Interviewer: What is the target, and where does the binder sit on it?

Designer: It is a DUF1330 domain-containing protein from Alphaproteobacteria, possibly just one domain of it. The binder is a nanobody, modelled against a mostly helical site that mixes nonpolar and charged side chains.

Interviewer: Here is the target sequence: MPAYMVILAEINDPAAFRCYALKAAKLITEFGGEYIVRGIGESECLEGDWPDTTRLVISKWPSMATARAFWHSEAYAEIKKLRQGNATVRVRLIEGIEDL

And here is the starting nanobody: ELQLVESGGGLVQAGGSLTVSCAASGRISSNNLMGWSRQAPGKERELVAGILRNGYTIYADSVKGRFTISRDNAKNTLYLQMNSLKPEDTAMYYCAALVVSITKSGDFSSYWYWGQGTQVTVSG

This is the structural model for those sequences.
Amino acid sequence: MPAYMVILAEINDPAAFRCYALKAAKLITEFGGEYIVRGIGESECLEGDWPDTTRLVISKWPSMATARAFWHSEAYAEIKKLRQGNATVRVRLIEGIEDL
Amino acid sequence: ELQLVESGGGLVQAGGSLTVSCAASGRISSNNLMGWSRQAPGKERELVAGILRNGYTIYADSVKGRFTISRDNAKNTLYLQMNSLKPEDTAMYYCAALVVSITKSGDFSSYWYWGQGTQVTVSG
Repeated sequence: MPAYMVILAEINDPAAFRCYALKAAKLITEFGGEYIVRGIGESECLEGDWPDTTRLVISKWPSMATARAFWHSEAYAEIKKLRQGNATVRVRLIEGIEDL
Repeated sequence: ELQLVESGGGLVQAGGSLTVSCAASGRISSNNLMGWSRQAPGKERELVAGILRNGYTIYADSVKGRFTISRDNAKNTLYLQMNSLKPEDTAMYYCAALVVSITKSGDFSSYWYWGQGTQVTVSG
């Protein structure tokens, strides 16, 4: 069962956040994750209150276990400090379904 | 270079138990992640269990509640206790370690180390 880590970010300091994002992307790859939505493409709010300032990022993982290993790692805890104060984030890890 | 050597594999009946071990040539307390992956013939390698440096453990859903990962820093050894074994648990089991070095600025390097594997065969 694949897993998806969904991140909503309100970015206060884009340059500092970019530094974090580049390093997080490298570590995500080492743990077997892959970004599938990076929040830099075209987007459109079709209904509800979803401000353009809210960045959506989605990574895909081979399993919930793999995604948890990344999230709880000391390496990620150190990298996560780079975004402290630079963005407000909400993160949810969600189990997907097998493609048929 | 970190060397990992697995042992304890063998033939076991369905419903039985087995412990596999992984001896490391370097300190396992320094590894960001240690764990076990398995590969059955014709299948992709899958993560079975892992333990982070801070002690957080992870398990694949297929083994959760049946397998227990642990480590002994004094013996420099990683263990996988496998209970309630099923024929689908038959695979080559590989010990693995991820070592990450990271600076204050978040620059890092990382390395994966793998053992040669130990065979577990569950008849039944």

How should I read the comparisons?

Designer: All structures and outcomes are computed, not measured in an experiment. Each round compares one binder edit with the parent sequence, meaning the best design so far. Numbering is sequential along each chain and follows no antibody scheme.

Interviewer: Is S110R worth synthesizing if I want tighter binding?

Designer: No, it is predicted to bind far worse. S110, in the binder's CDR3, rests against the target's E30 and hydrogen-bonds to it. Arginine offers a complementary charge, but the variant has no reliable pose, perhaps because the side chain is too long for so close a contact.

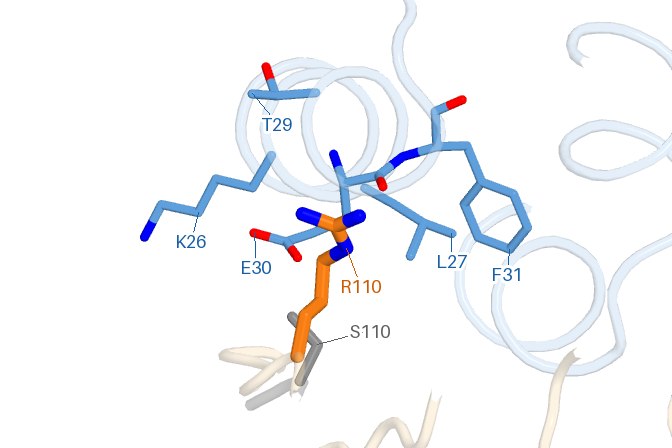
S110R is overlaid on the parent pose near target K26, E30 and F31, with the old side chain gray, the new one orange and target residues blue. Dashes in these pictures mark polar contacts in a single prediction; the text counts only contacts that most of the models share.

Interviewer: What would you expect S105W to do to binding?

Designer: I expect it to weaken binding greatly. S105 in CDR3 only grazes the target's K23 and L82, so lost contacts explain little. The loop may be unable to accommodate a bulky tryptophan.

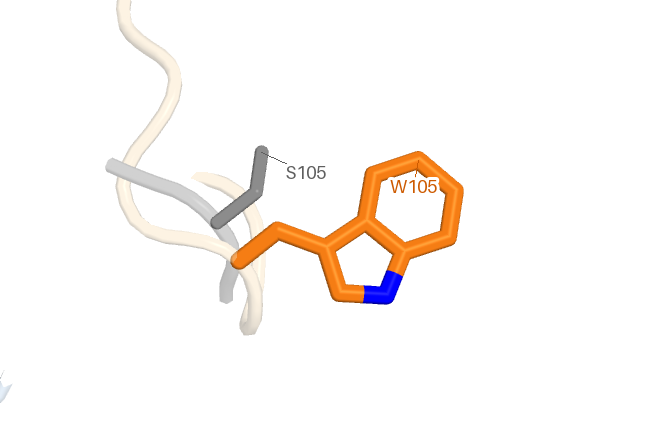
S105W is shown close up, with no target residue near enough to draw.

Interviewer: What happens to binding with F108Y?

Designer: It is predicted to go down. F108 in CDR3 lies against the target's K26, L27 and I79. Tyrosine adds just a hydroxyl, yet the pose becomes uncertain. Burying a polar group among largely nonpolar surfaces may be the cost.

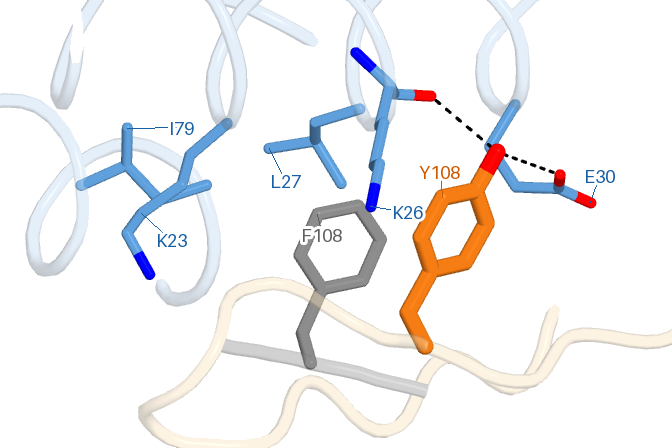
F108Y is shown with target K23, K26, L27, E30 and I79.

Interviewer: If we make D107E, do we lose affinity?

Designer: Yes, predicted affinity falls. D107 in CDR3 forms a salt bridge with the target's K23. Glutamate keeps the charge but adds a methylene, and the variant cannot be placed with confidence, which suggests that reach matters too.

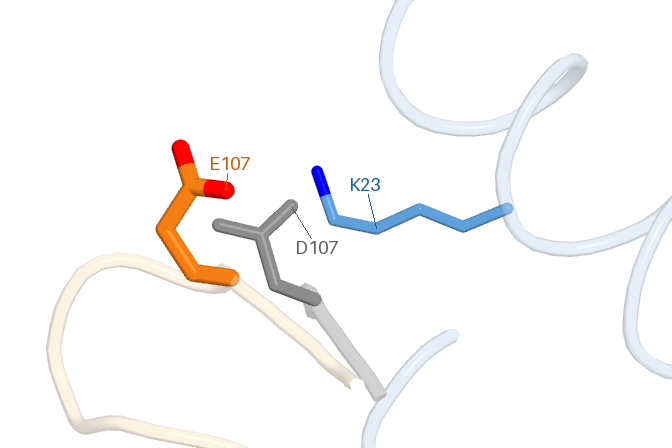
D107E is shown beside target K23.

Interviewer: Would S110K be a step backward?

Designer: Yes, a large one in the predictions. Like arginine, lysine replaces the serine that hydrogen-bonds to target E30 and leaves no dependable pose. Opposite charge apparently cannot substitute for a compact fit.

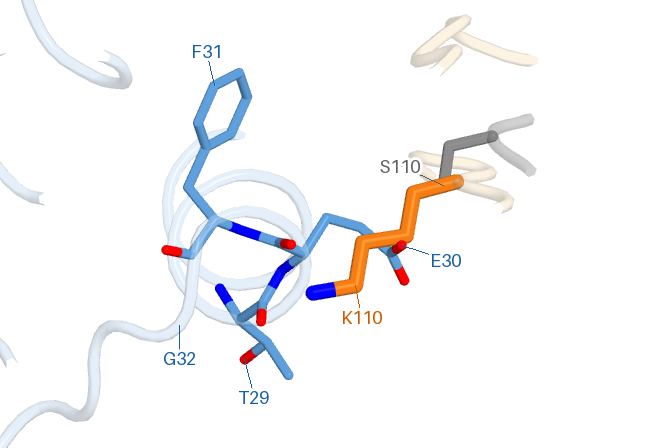
S110K is overlaid on the parent pose near target T29, E30 and F31.

Interviewer: Is L98T worth making for tighter binding?

Designer: No, computed binding is much worse. L98 in CDR3 presses against the target's F31. Threonine is shorter and more polar, so it probably covers that aromatic ring poorly, though its own contacts are unresolved.

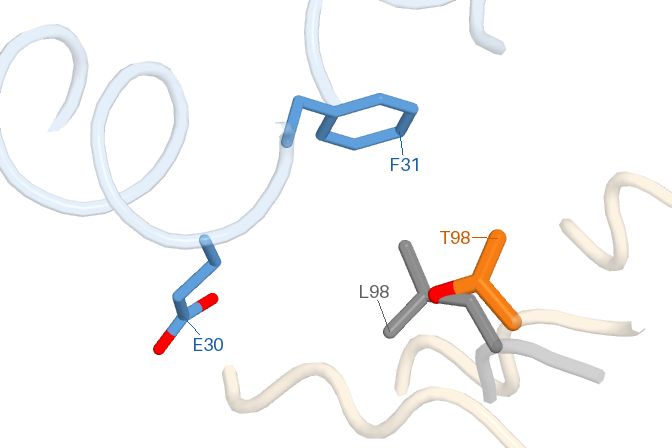
L98T is shown with target E30 and F31.

Interviewer: What do you expect from G106E, if anything?

Designer: Weaker binding is the prediction. G106 in CDR3 lightly brushes the target's K23, I79 and L82, and the glutamate variant has no clear placement. Glycine allows backbone shapes that other residues resist, and the loop may need one here.

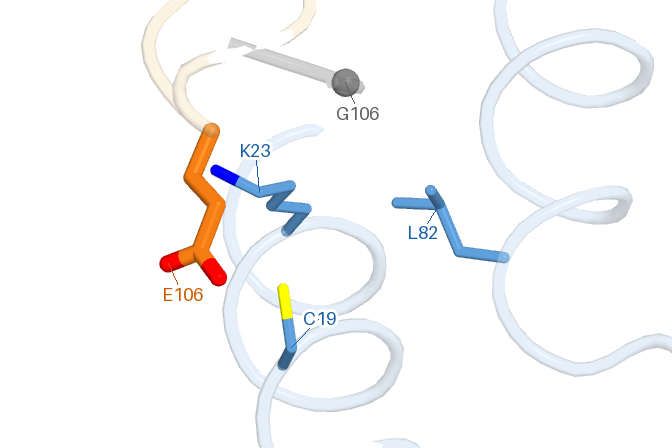
G106E is overlaid on the parent pose near target C19, K23 and L82.

Interviewer: How does binding change with L52W?

Designer: It drops sharply in the model. L52 in CDR2 nestles against the target's A69, H72 and S73. Tryptophan is also hydrophobic, but no trustworthy pose emerges, plausibly because its double ring crowds that surface.

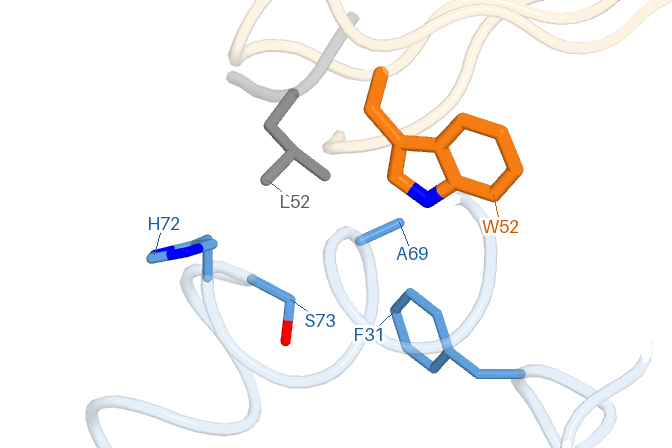
L52W is shown with target F31, A69, H72 and S73.

Interviewer: Does Y56L cost us affinity?

Designer: Yes, a great deal, as predicted by the model. Y56 in CDR2 lies against the target's H72. Leucine's contacts are uncertain, but it lacks both the flat ring and the hydroxyl that may suit tyrosine to a histidine partner.

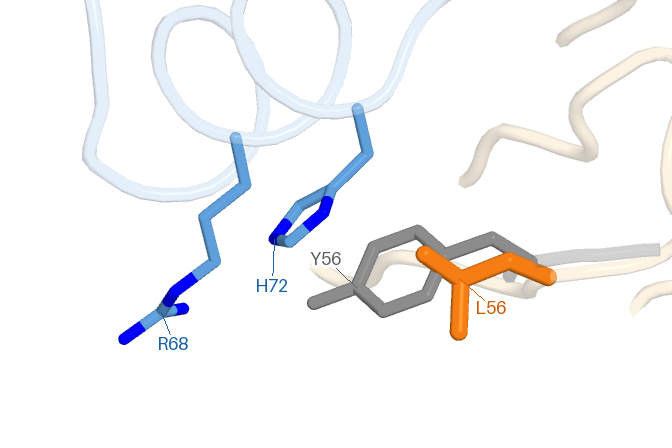
Y56L is shown with target R68 and H72.

Interviewer: Would L52F set the binder back?

Designer: Yes, modelled binding worsens greatly. Leucine's fit against target A69, H72 and S73 again gives way to an unreliable pose. Taken with tryptophan, this suggests a space suited to a branched aliphatic chain rather than a rigid ring.

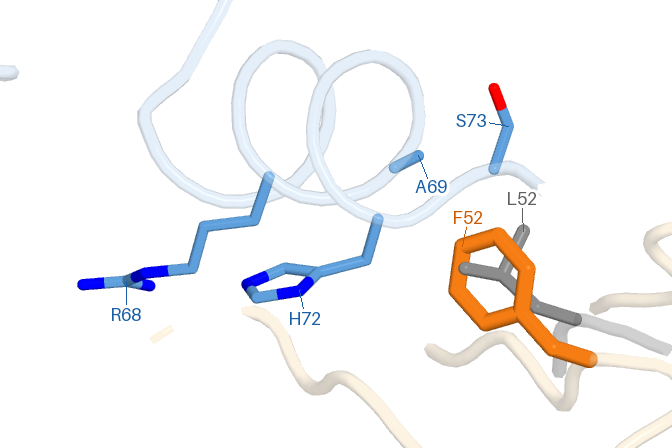
L52F is shown with target R68, A69, H72 and S73.

Interviewer: Would V100Y be worth synthesizing?

Designer: No, it is expected to bind far more weakly. V100 in CDR3 meets the target's A75 in a small nonpolar contact. The tyrosine variant has no convincing arrangement, and its long, polar-tipped side chain may not fit.

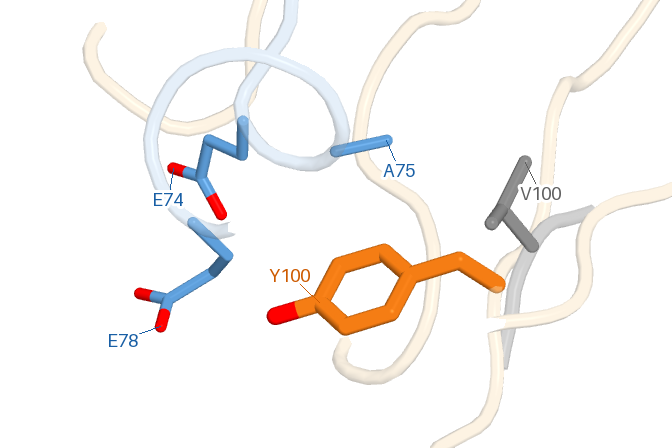
V100Y is shown with target E74, A75 and E78.

Interviewer: What should I expect I58H to do?

Designer: Weaken binding substantially, the prediction says. I58 in CDR2 covers the target's A65 and A69. Their methyl groups offer a polar ring no hydrogen-bond partner, which may be why the histidine variant finds no secure pose.

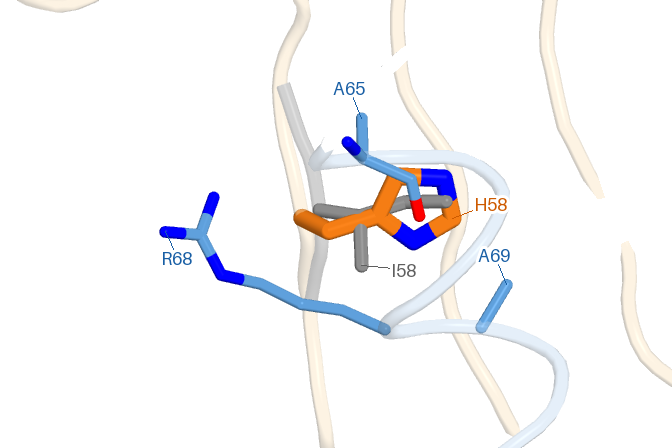
I58H is overlaid on the parent pose near target A65, R68 and A69.

Interviewer: What happens in the Y56H variant?

Designer: Predicted binding falls a long way. Histidine keeps a ring where tyrosine meets target H72, but the complex is uncertain. Since leucine also fares badly, tyrosine's larger ring, its hydroxyl or both seem to matter.

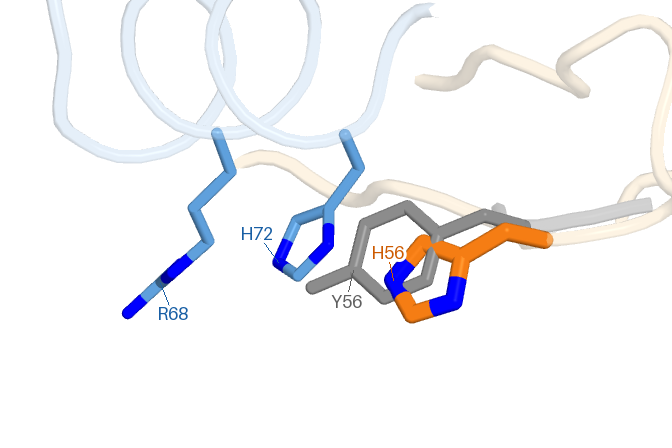
Y56H is shown with target R68 and H72.

Interviewer: Do we lose affinity with N54D?

Designer: Yes, the computed loss is large. N54 in CDR2 hydrogen-bonds to the backbone of target H72. Aspartate has a similar shape, but its charged side chain cannot donate a hydrogen bond. That could explain it, though there is no firm pose to check.

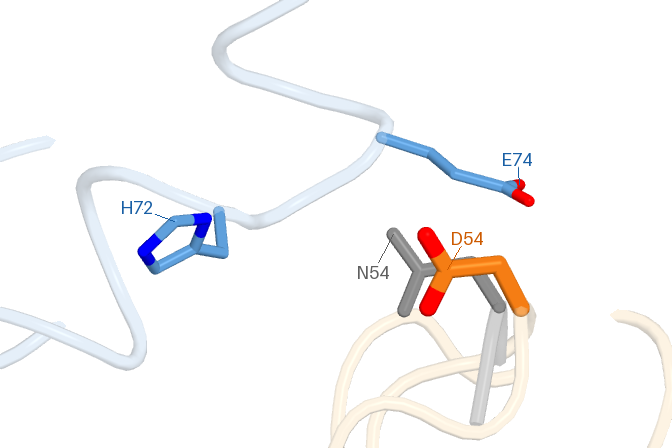
N54D is shown with target H72 and E74.

Interviewer: Is D107Y a step backward?

Designer: Yes, binding is predicted to worsen. Tyrosine removes the charge that pairs with target K23, and no replacement contact can be assigned. Alongside glutamate, this points to a preference for a side chain both short and acidic.

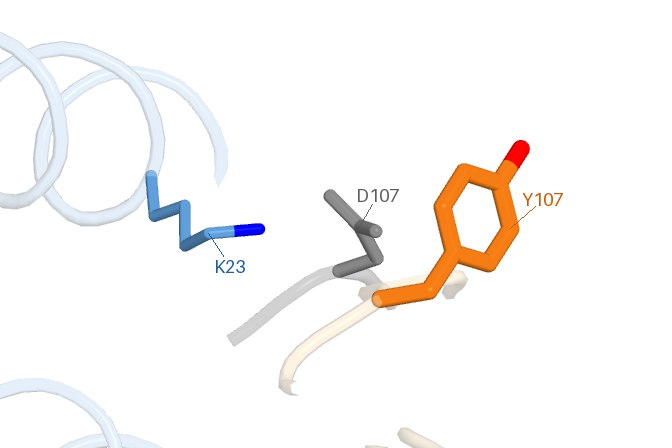
D107Y is shown beside target K23.

Interviewer: Is N32D worth making if I want tighter binding?

Designer: Yes, likely so, as predicted binding improves. This CDR1 position only skims the target's A75, whether it holds asparagine or aspartate, so the contacts do not explain the gain. N32D joins the parent sequence.

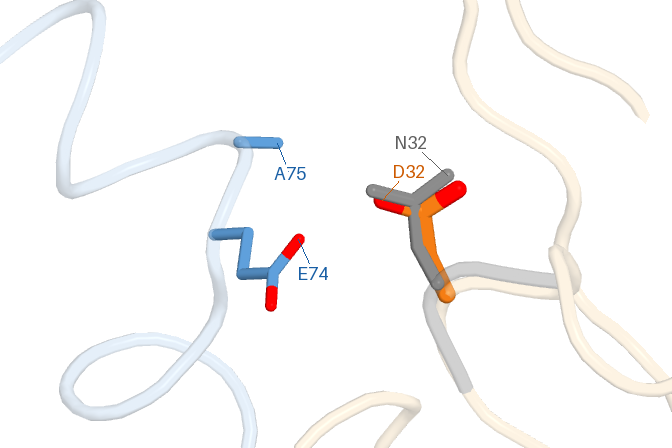
N32D is shown with target E74 and A75.

Interviewer: On that parent sequence, what would you expect of K104D?

Designer: I expect much weaker binding. K104 in CDR3 makes only glancing contact with the target's E78 and L82. The variant's pose is doubtful, but reversing the charge could turn a mild attraction to E78 into repulsion. Lysine stays.

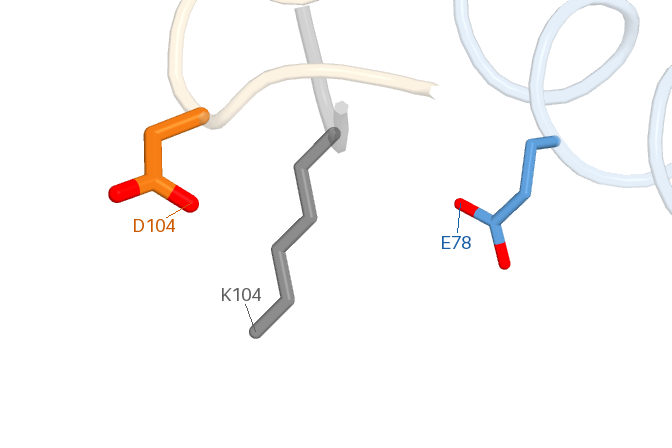
K104D is overlaid on the parent pose near target E78.

Interviewer: What happens to binding with V100I?

Designer: It is predicted to go up. Isoleucine keeps valine's contact with target A75 and also reaches F31, so a little more aliphatic bulk seems to fit where tyrosine does not. Elsewhere, the binder's L47 loses contact with target A65, its F108 with target I79, and its W112 no longer hydrogen-bonds to the backbone of target E30. The variant still comes out ahead, and V100I is carried forward with N32D.

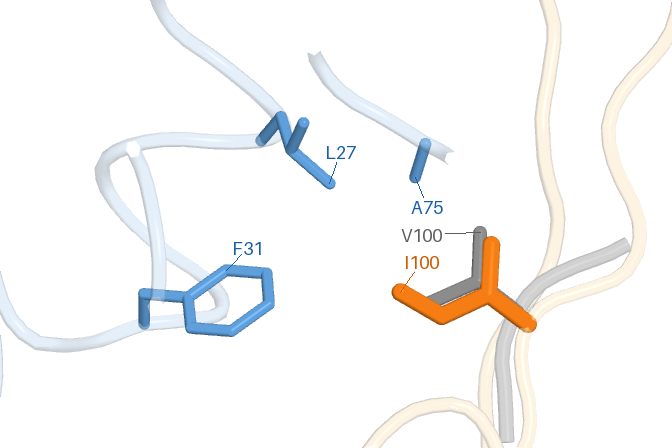
V100I is shown with target L27, F31 and A75.

Interviewer: Would I58V be a step backward?

Designer: No, it is a predicted step forward, and it is kept. Valine retains isoleucine's contacts with target A65 and A69 and adds R68. The binder's L33 now meets target F31, while its framework residue L47 regains target A65 and adds T66. A smaller side chain that stays nonpolar, unlike histidine, may let the two surfaces settle closer.

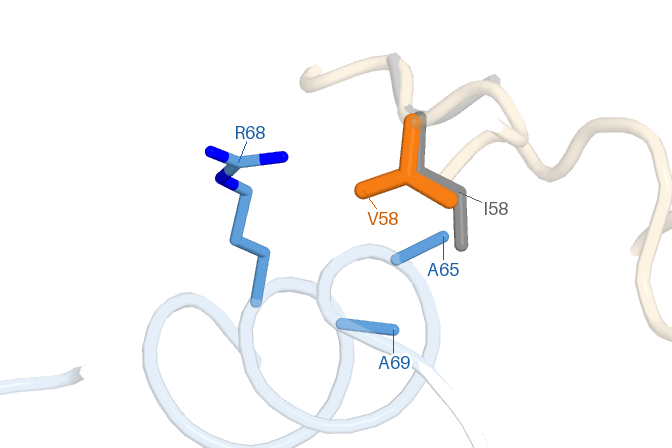
I58V is shown with target A65, R68 and A69.

Interviewer: Which design ranks best overall?

Designer: N32D/I58V/V100I, which has a confidently modelled interface and is predicted to bind far better than the start. Its sequence is: ELQLVESGGGLVQAGGSLTVSCAASGRISSNDLMGWSRQAPGKERELVAGILRNGYTVYADSVKGRFTISRDNAKNTLYLQMNSLKPEDTAMYYCAALVISITKSGDFSSYWYWGQGTQVTVSG

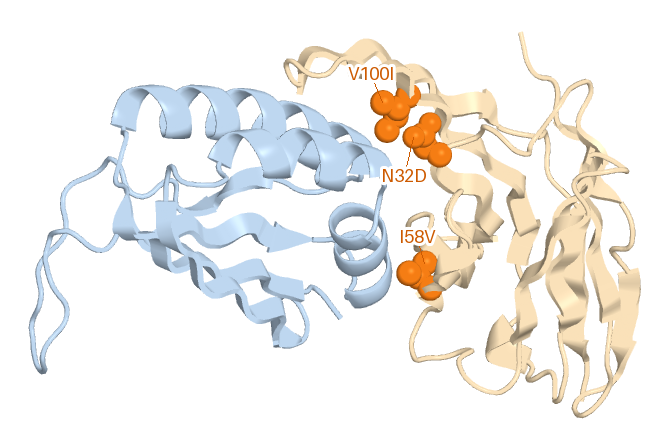
The whole final complex is shown with the target pale blue, the binder pale orange and the side chains changed by N32D/I58V/V100I as orange spheres.

Interviewer: So what does this target want from a binder?

Designer: The predictions favor closely sized nonpolar side chains against its helices. In the final model, the binder's L33, L98 and I100 gather around target F31. Its I100 and I102 share target A75, and I102 also reaches E78 and I79. The binder's L47, V58 and L52 line the target stretch from A65 to H72, while its F108 lies across target K26, L27, E30 and, once again, I79. Small differences in size count in both directions, with isoleucine preferred at binder position 100 and valine at 58.

Around these, the predictions favor polar groups with a particular reach: the binder's D107 for target K23, S110 for target E30, and N54 for the backbone of target H72. The binder's Y56 both touches and hydrogen-bonds to that histidine. The final model also has a salt bridge from binder R53 to target E74 and the restored bond from binder W112 to the E30 backbone, though no edit tests either. Aspartate is favored at binder position 32 for no evident structural reason.

Interviewer: And what should a binder avoid?

Designer: The predictions disfavor aromatic rings at binder positions 52, 100 and 105, added polarity at 58, 98 and 108, and long positive side chains at 110. They also disfavor acids at 54, 104 and 106, and the replacements tried for Y56 and D107. Those variants lack reliable poses, so the reasons remain inferences, but fit appears to matter here at least as much as matching charge.